# Designing a minibinder against a YceI family protein

The surface covered by this binder had two main parts: a greasy helix at the target's N-terminus, and a stretch of beta sheet where hydrophobic side chains lay among polar ones. The target was a YceI family protein from Chitinophagales, and the binder was 92 residues long. Every structure and binding outcome described here came from computational prediction, not from experiment.

Target sequence: MKMIIVFLCLIGSYFRASSQDVLVSTNGSISFFSETPIENIDATSSQVIGALNVKTKSIFFKVPMKTFEFKKALMQEHFNENYIESDKYPYSTFNGSINEDIDLTKEGTYQVTATGKLNIHGVEKERTIPGTIVVSAGQIEINCAFDTKVVDHQIKIPTVVVQHIAEVVNVKVHSVMTPIKSER

Starting binder: DFFRRRRRRRDDDDDRINKRIRILEVLLEMLESQVDKDGDDSDDDDSDKGRMKRLIRFLKKAVKDAEKGIEFKEEELQQLVQAVVKLMNVQS

Predicted structure:
């Protein structure tokens, strides 16, 4: 193993200048919101991990489900144990590509869509999600918002509760992608 | 005070190593997706695509072992991150 890693590291060192094609984030923000007649549901994680390849326009997001914070600890416990089953499905992911023929090396604001596989609760669904990309100062800021249905990802809510918990959840993502630093 | 300061520095180093591992996991998933994007279902072990898939699977296992506490220096992990980025560029 270490010999293969050393060999790959030597190749990477030789092509260090070309590593600028991939931007990453480890502190992206994702929140979801659901409006109910009794109480609005709101949760946020600030530990979203993302990567964007500016040449291929491939984009990937991953969020540890246990990093979602709720205002009420009991609701957070139910989310993790009963609804999302975060011990069994510890991550949600999006793996896709930006559809539009834009140049992500050029500064500007772009309205885009990304088509890819959205995996929540171990259930993968293809989605096309709209978003805004701001390219500025060697960084790419990504904002998107979309709705998803809990039933689409086989999240089971007890029937007596379903009338008090909305079936549609609004998701918002914010991430600032920066170059991978090679050394400090 | 000395033990408290030493414990804090160690925790900061672990956080940086864990961030590198998390980045590496994401990059390997992106690379795997690039290889699979062709829609080619041929998993011939002798093809260039088959060799790349085996390499990616091996690297994903190696990174998972590093997460379980196999000692890697931050510099080694950063060099591996750069190598994976290079592989993605060759695939594009």

The binder's helix 1 lay across the target's sheet at Ile49, Phe60 and Lys62. Helices 2 and 3 met the target's N-terminal helix around Ile4 and Leu8, with helix 3 continuing toward its Val22 and Ile180. Each variant was compared with the parent sequence, meaning the best design up to that point. All replacements were in the binder.

## Arg22Leu/Lys86Asp

Arg22Leu/Lys86Asp was predicted to bind better and became the parent sequence. In helix 1, arginine had hydrogen-bonded to the backbone of the target's Gln47 and rested on Ile49. Leucine gave up that bond but touched both Ile49 and Tyr91, plausible partners for a compact hydrophobic group. In helix 3, position 86 moved from the target's Phe15 to Gly12 and Arg16, whose charge might favor aspartate. Either replacement could have supplied the gain.

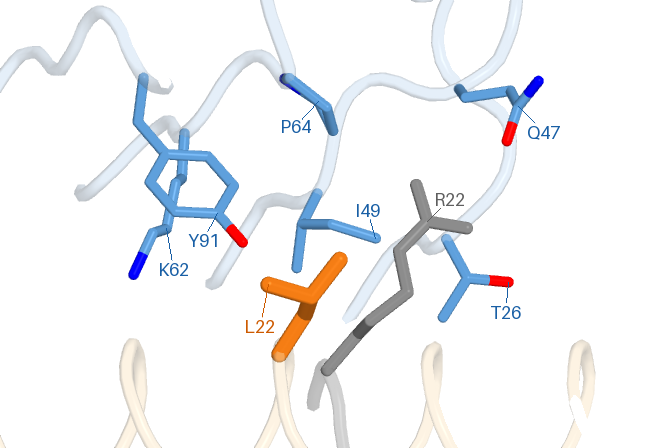
Arg22Leu near the target's Gln47, Ile49 and Tyr91, with the old side chain gray, the new one orange and target residues blue. These views use one predicted model apiece and draw its polar contacts as dashes; the description keeps to bonds found in a majority of the models.

## Asp65Lys/Glu67Arg

Asp65Lys/Glu67Arg, in helix 2, was predicted to boost binding and was carried forward. Position 65 had no lasting target contact before or after. Arg67 kept the glutamate's hydrogen bond to the target's Tyr91 and also lay against that residue. The added packing may have outweighed bringing a positive charge near the target's Lys62, although the replacements were not tested separately.

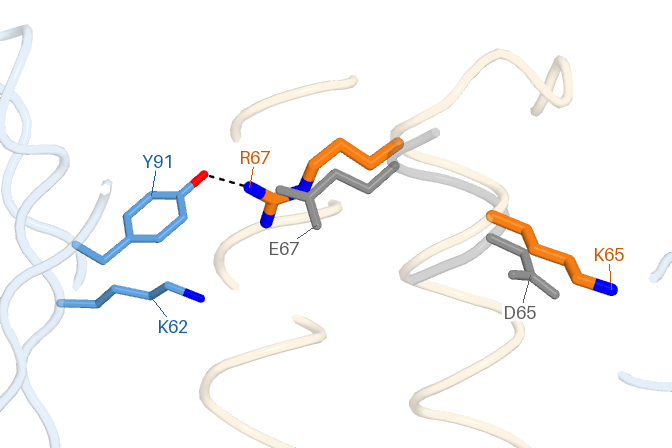
Glu67Arg and Asp65Lys, shown with the target's Lys62 and Tyr91.

## Val85Arg

Val85Arg was predicted to destabilize the complex severely and was discarded. Valine in helix 3 had nestled against the target's Val22 and Ile180, whereas the variant could not be docked reliably. A long, charged side chain probably could not fit this hydrophobic spot.

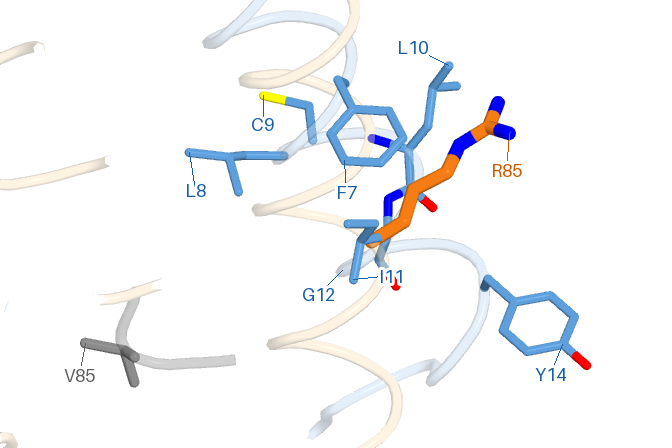
Val85Arg laid onto the parent's pose, with target residues including Leu8, Ile11 and Gly12.

## Phe72Lys/Val81Ile

Phe72Lys/Val81Ile scored about level with the parent sequence, which stayed in place. The binder's loop residue Phe72 had covered the target's Met1 and Ile5, while lysine only grazed Met1. In helix 3, isoleucine preserved valine's contact with the target's Ile180. The aromatic contact seemed dispensable, unless the larger isoleucine compensated for its loss.

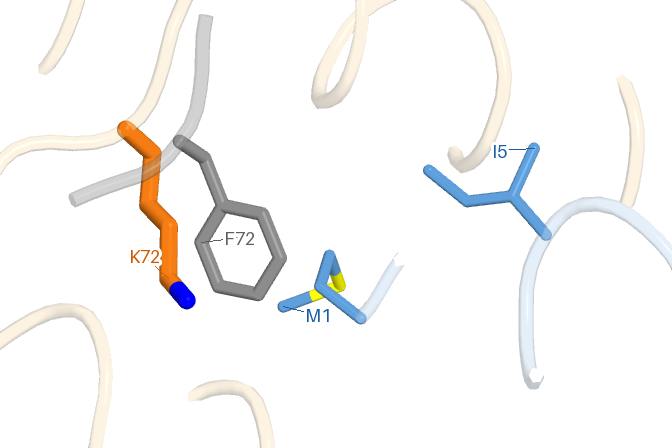
Phe72Lys beside the target's Met1 and Ile5.

## Leu22Trp/Glu29Phe

Leu22Trp/Glu29Phe was expected to be a far weaker binder and was dropped. Leu22 had sat among the target's Ile49, Lys62 and Tyr91, and Glu29 against its Phe60. No trustworthy binding geometry emerged for the variant. Either large ring may have kept helix 1 from settling on the sheet.

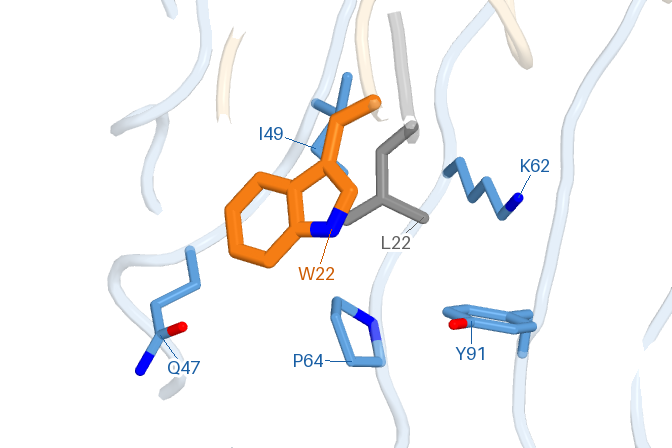
Leu22Trp with the target's Ile49, Lys62, Pro64 and Tyr91.

## Arg20Gln/Leu22Tyr

Arg20Gln/Leu22Tyr scored far below the parent sequence and was set aside. Its placement on the target was also uncertain. Arg20 in helix 1 had only brushed the target's Glu183 and Arg184, whereas Leu22 had been well packed. Another failure involving an aromatic residue at 22 suggested limited room there, though each came with a second replacement.

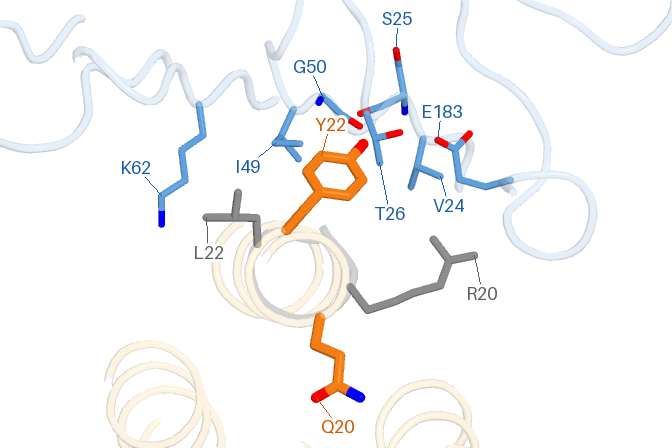
Leu22Tyr and Arg20Gln laid onto the parent's pose, with target residues including Ile49, Lys62 and Glu183.

## Glu76Val/Leu80Tyr

Glu76Val/Leu80Tyr, in helix 3, was predicted to diminish binding and was not kept. Valine lost the glutamate's contact with the target's Ile5. Tyrosine reached Ile5 instead, where leucine had only skimmed the target's Leu8, and the binder's Leu55 lost its packing on Leu8. The bulky ring may have disturbed the fit between helices, or the shorter valine may have been the cost.

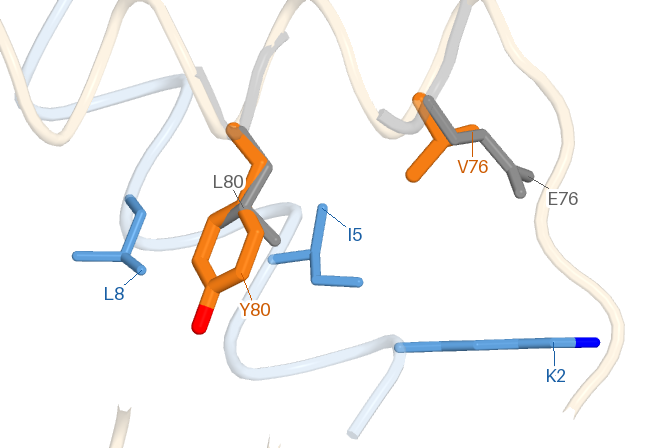
Leu80Tyr and Glu76Val near the target's Lys2, Ile5 and Leu8.

## Ala83Phe

Ala83Phe was predicted to stabilize the complex and entered the parent sequence. Alanine in helix 3 had touched the target's Leu8, and phenylalanine extended that contact to Gly12. Glycine has no side chain, so it likely left a hollow on the target's helix that a ring could fill. Nearby, the binder's Phe58 gained contact with the target's Met1, while the binder's Leu59 lost Leu8. With just one replacement, the gain could be assigned to Phe83.

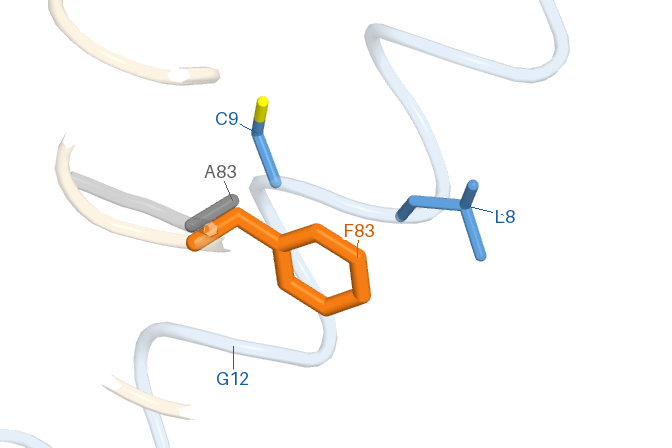
Ala83Phe against the target's Leu8, Cys9 and Gly12.

## Leu55Tyr

Leu55Tyr was predicted to bind worse, so leucine stayed. This helix 2 residue had made only glancing contact with the target's Leu8, and tyrosine made no persistent contact. So small a loss hardly explained the result. Leucine may have mattered more for packing the binder's own helices.

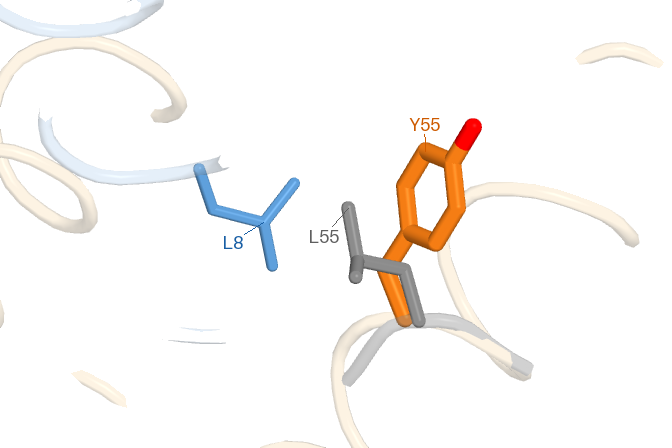
Leu55Tyr beside the target's Leu8.

## Met30Leu/Leu55Gln

Met30Leu/Leu55Gln was predicted to diminish binding sharply and was rejected. Met30 in helix 1 had spread over the target's Ala51, Leu52, Ser58 and Phe60. Leucine traded Phe60 for Ile59, while Gln55 had no stable target contact. Hydrogen bonds shifted elsewhere, and the binder's Val85 lost the target's Val22. Branched leucine may have followed the sheet less well than flexible methionine, or polar glutamine may have loosened the binder's core.

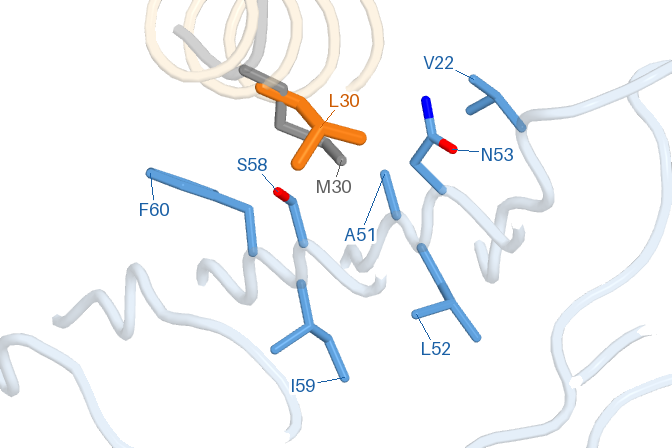
Met30Leu over the target's Ala51, Leu52, Ser58, Ile59 and Phe60.

## Phe72Arg/Asp86Glu

Phe72Arg/Asp86Glu left predicted binding essentially unchanged and was not adopted. Arginine gave up the phenylalanine's packing on the target's Lys2 and Ile5, and the binder's Glu76 lost its salt bridge to Lys2. Glu86 hydrogen-bonded to the target's Ser18, where the shorter aspartate had scarcely reached Gly12. Gains and losses may have cancelled, but Phe72 again appeared replaceable.

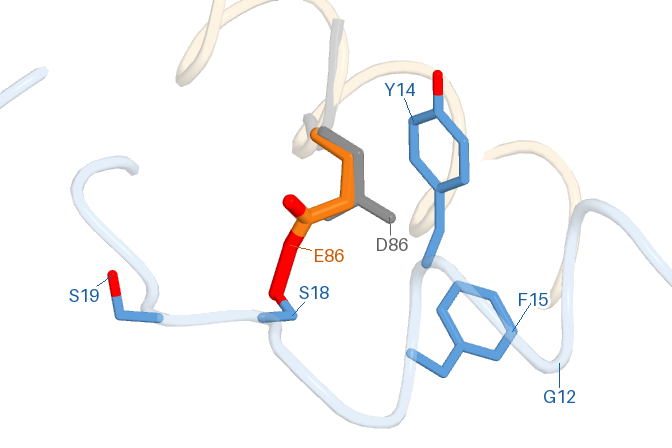
Asp86Glu near the target's Gly12, Phe15 and Ser18.

## Leu22Glu/Lys61Phe

Leu22Glu/Lys61Phe scored about the same as the parent sequence, which was retained. Glu22 kept contact with the target's Ile49 but lost Lys62 and Tyr91, and the binder's Arg67 lost its hydrogen bond to Tyr91. In helix 2, Phe61 reached the target's Met1, where lysine had made no regular contact. That new packing may have offset the losses. Position 22 seemed to tolerate charge more readily than a large ring.

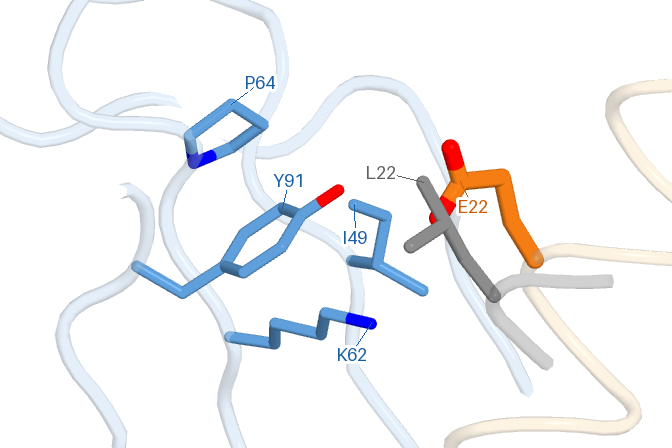
Leu22Glu with the target's Ile49, Lys62 and Tyr91.

## Leu27Ala/Arg67Leu

Leu27Ala/Arg67Leu was expected to be a much weaker binder and went no further. The prediction gave no dependable arrangement of the complex. Leu27 in helix 1 had lightly touched the target's Val22, Ala51 and Ile180, and Arg67 had hydrogen-bonded to its Tyr91. Alanine could have left a cavity, and leucine's side chain cannot form that bond, but their separate effects remained unknown.

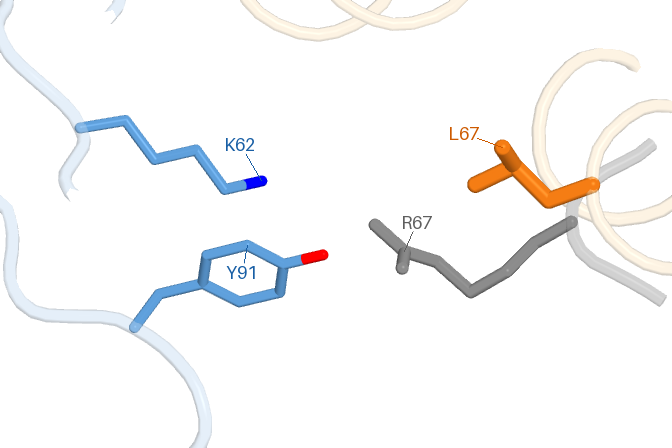
Arg67Leu beside the target's Lys62 and Tyr91.

## Leu55Phe

Leu55Phe scored below the parent sequence and was not carried forward. Phenylalanine rested against the target's Leu8 more fully than leucine had, so the contacts did not explain the decline. As with tyrosine, the ring may have fitted poorly within the binder itself.

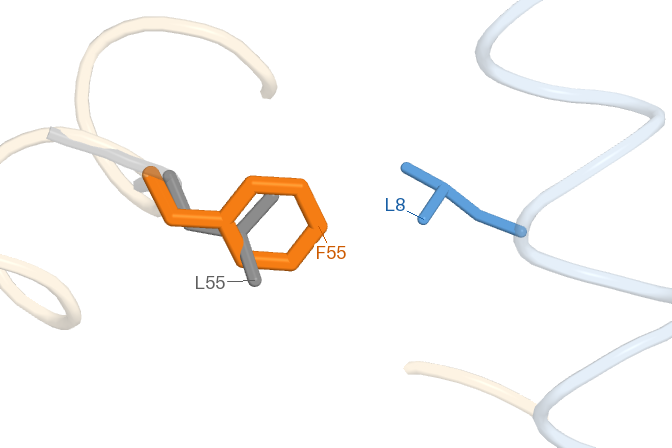
Leu55Phe next to the target's Leu8.

## Ile23Leu/Glu29Asp

Ile23Leu/Glu29Asp, in helix 1, was expected to be a stronger binder and became the parent sequence. Isoleucine had touched the target's Thr26, whereas leucine reached Val24 and Ile49, more hydrophobic partners. Asp29 kept the contact with the target's Phe60. The binder's Met30 shifted from the target's Leu52 to Ile59, and the binder's Ser33 lost its hydrogen bond to Asn95. Better seating on the sheet was a plausible cause, though neither replacement was isolated.

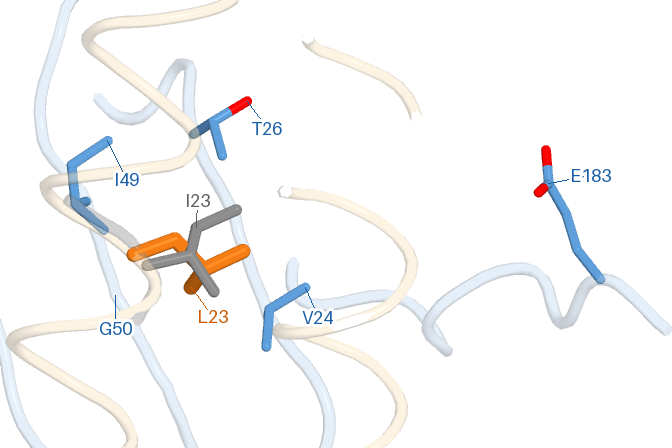
Ile23Leu among the target's Val24, Thr26 and Ile49.

## Glu25Lys/Leu80Arg

Glu25Lys/Leu80Arg was predicted to bind far worse and was discarded. Glu25 in helix 1 had formed a salt bridge with the target's Lys62, which the like-charged lysine hardly approached. Leu80 had packed against the target's Ile5 and Cys9, and arginine held neither. The binder's Val26, Phe58 and Ala62 also lost hydrophobic contacts. Both faces of the interface appeared to suffer, so either replacement could have been responsible.

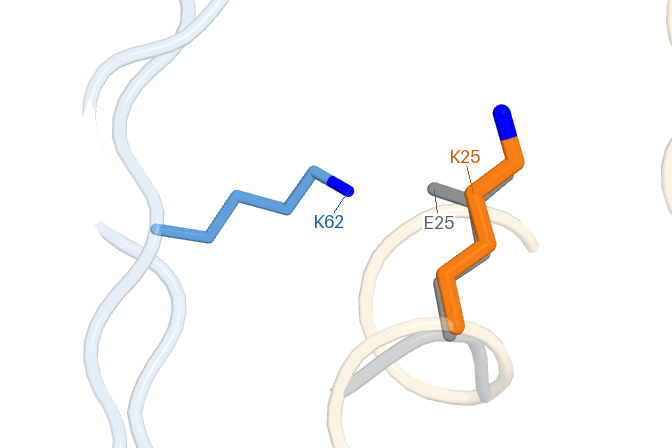
Glu25Lys beside the target's Lys62.

## The best design and what the target wants

The best design combined Arg22Leu/Lys86Asp, Asp65Lys/Glu67Arg, Ala83Phe and Ile23Leu/Glu29Asp. It scored far above the starting binder, and its interface was predicted with confidence.

Final binder: DFFRRRRRRRDDDDDRINKRILLLEVLLDMLESQVDKDGDDSDDDDSDKGRMKRLIRFLKKAVKKARKGIEFKEEELQQLVQFVVDLMNVQS

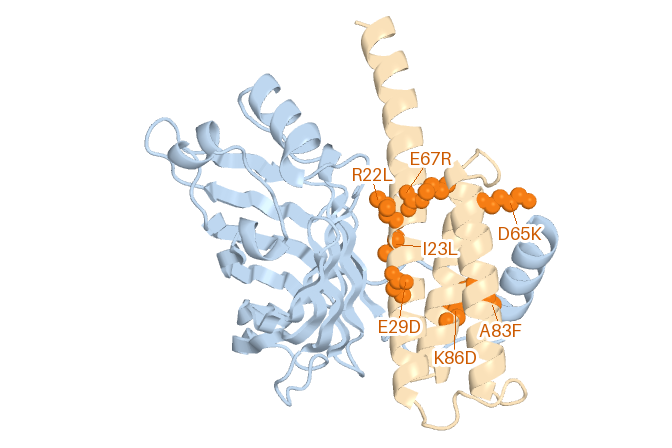
The final complex, with the target pale blue, the binder pale orange and side chains that differ from the start as orange spheres.

On the target's sheet, the predictions favored medium-sized hydrophobic side chains at binder positions 22, 23, 26 and 30, covering the target's Val24, Ile49, Ala51 and Phe60. The preferred designs also kept an acidic residue at binder position 25 for the target's Lys62, and arginine at 67 for its Tyr91. Most of this evidence came from paired replacements, and Val26 was never varied.

Along the target's N-terminal helix, they favored phenylalanine at binder position 83, over Leu8 and Gly12, supported by the binder's Phe58 and Leu80. The binder's Val85 suited the hydrophobic patch at the target's Val22 and Ile180, while binder position 72 appeared tolerant.

Single replacements argued against arginine at binder position 85 and aromatic rings at 55. Paired replacements advised caution with large rings at 22 or 29, tyrosine or arginine at 80, and a positive charge at 25. Added bulk was favored most clearly where the target's surface appeared to leave room for it.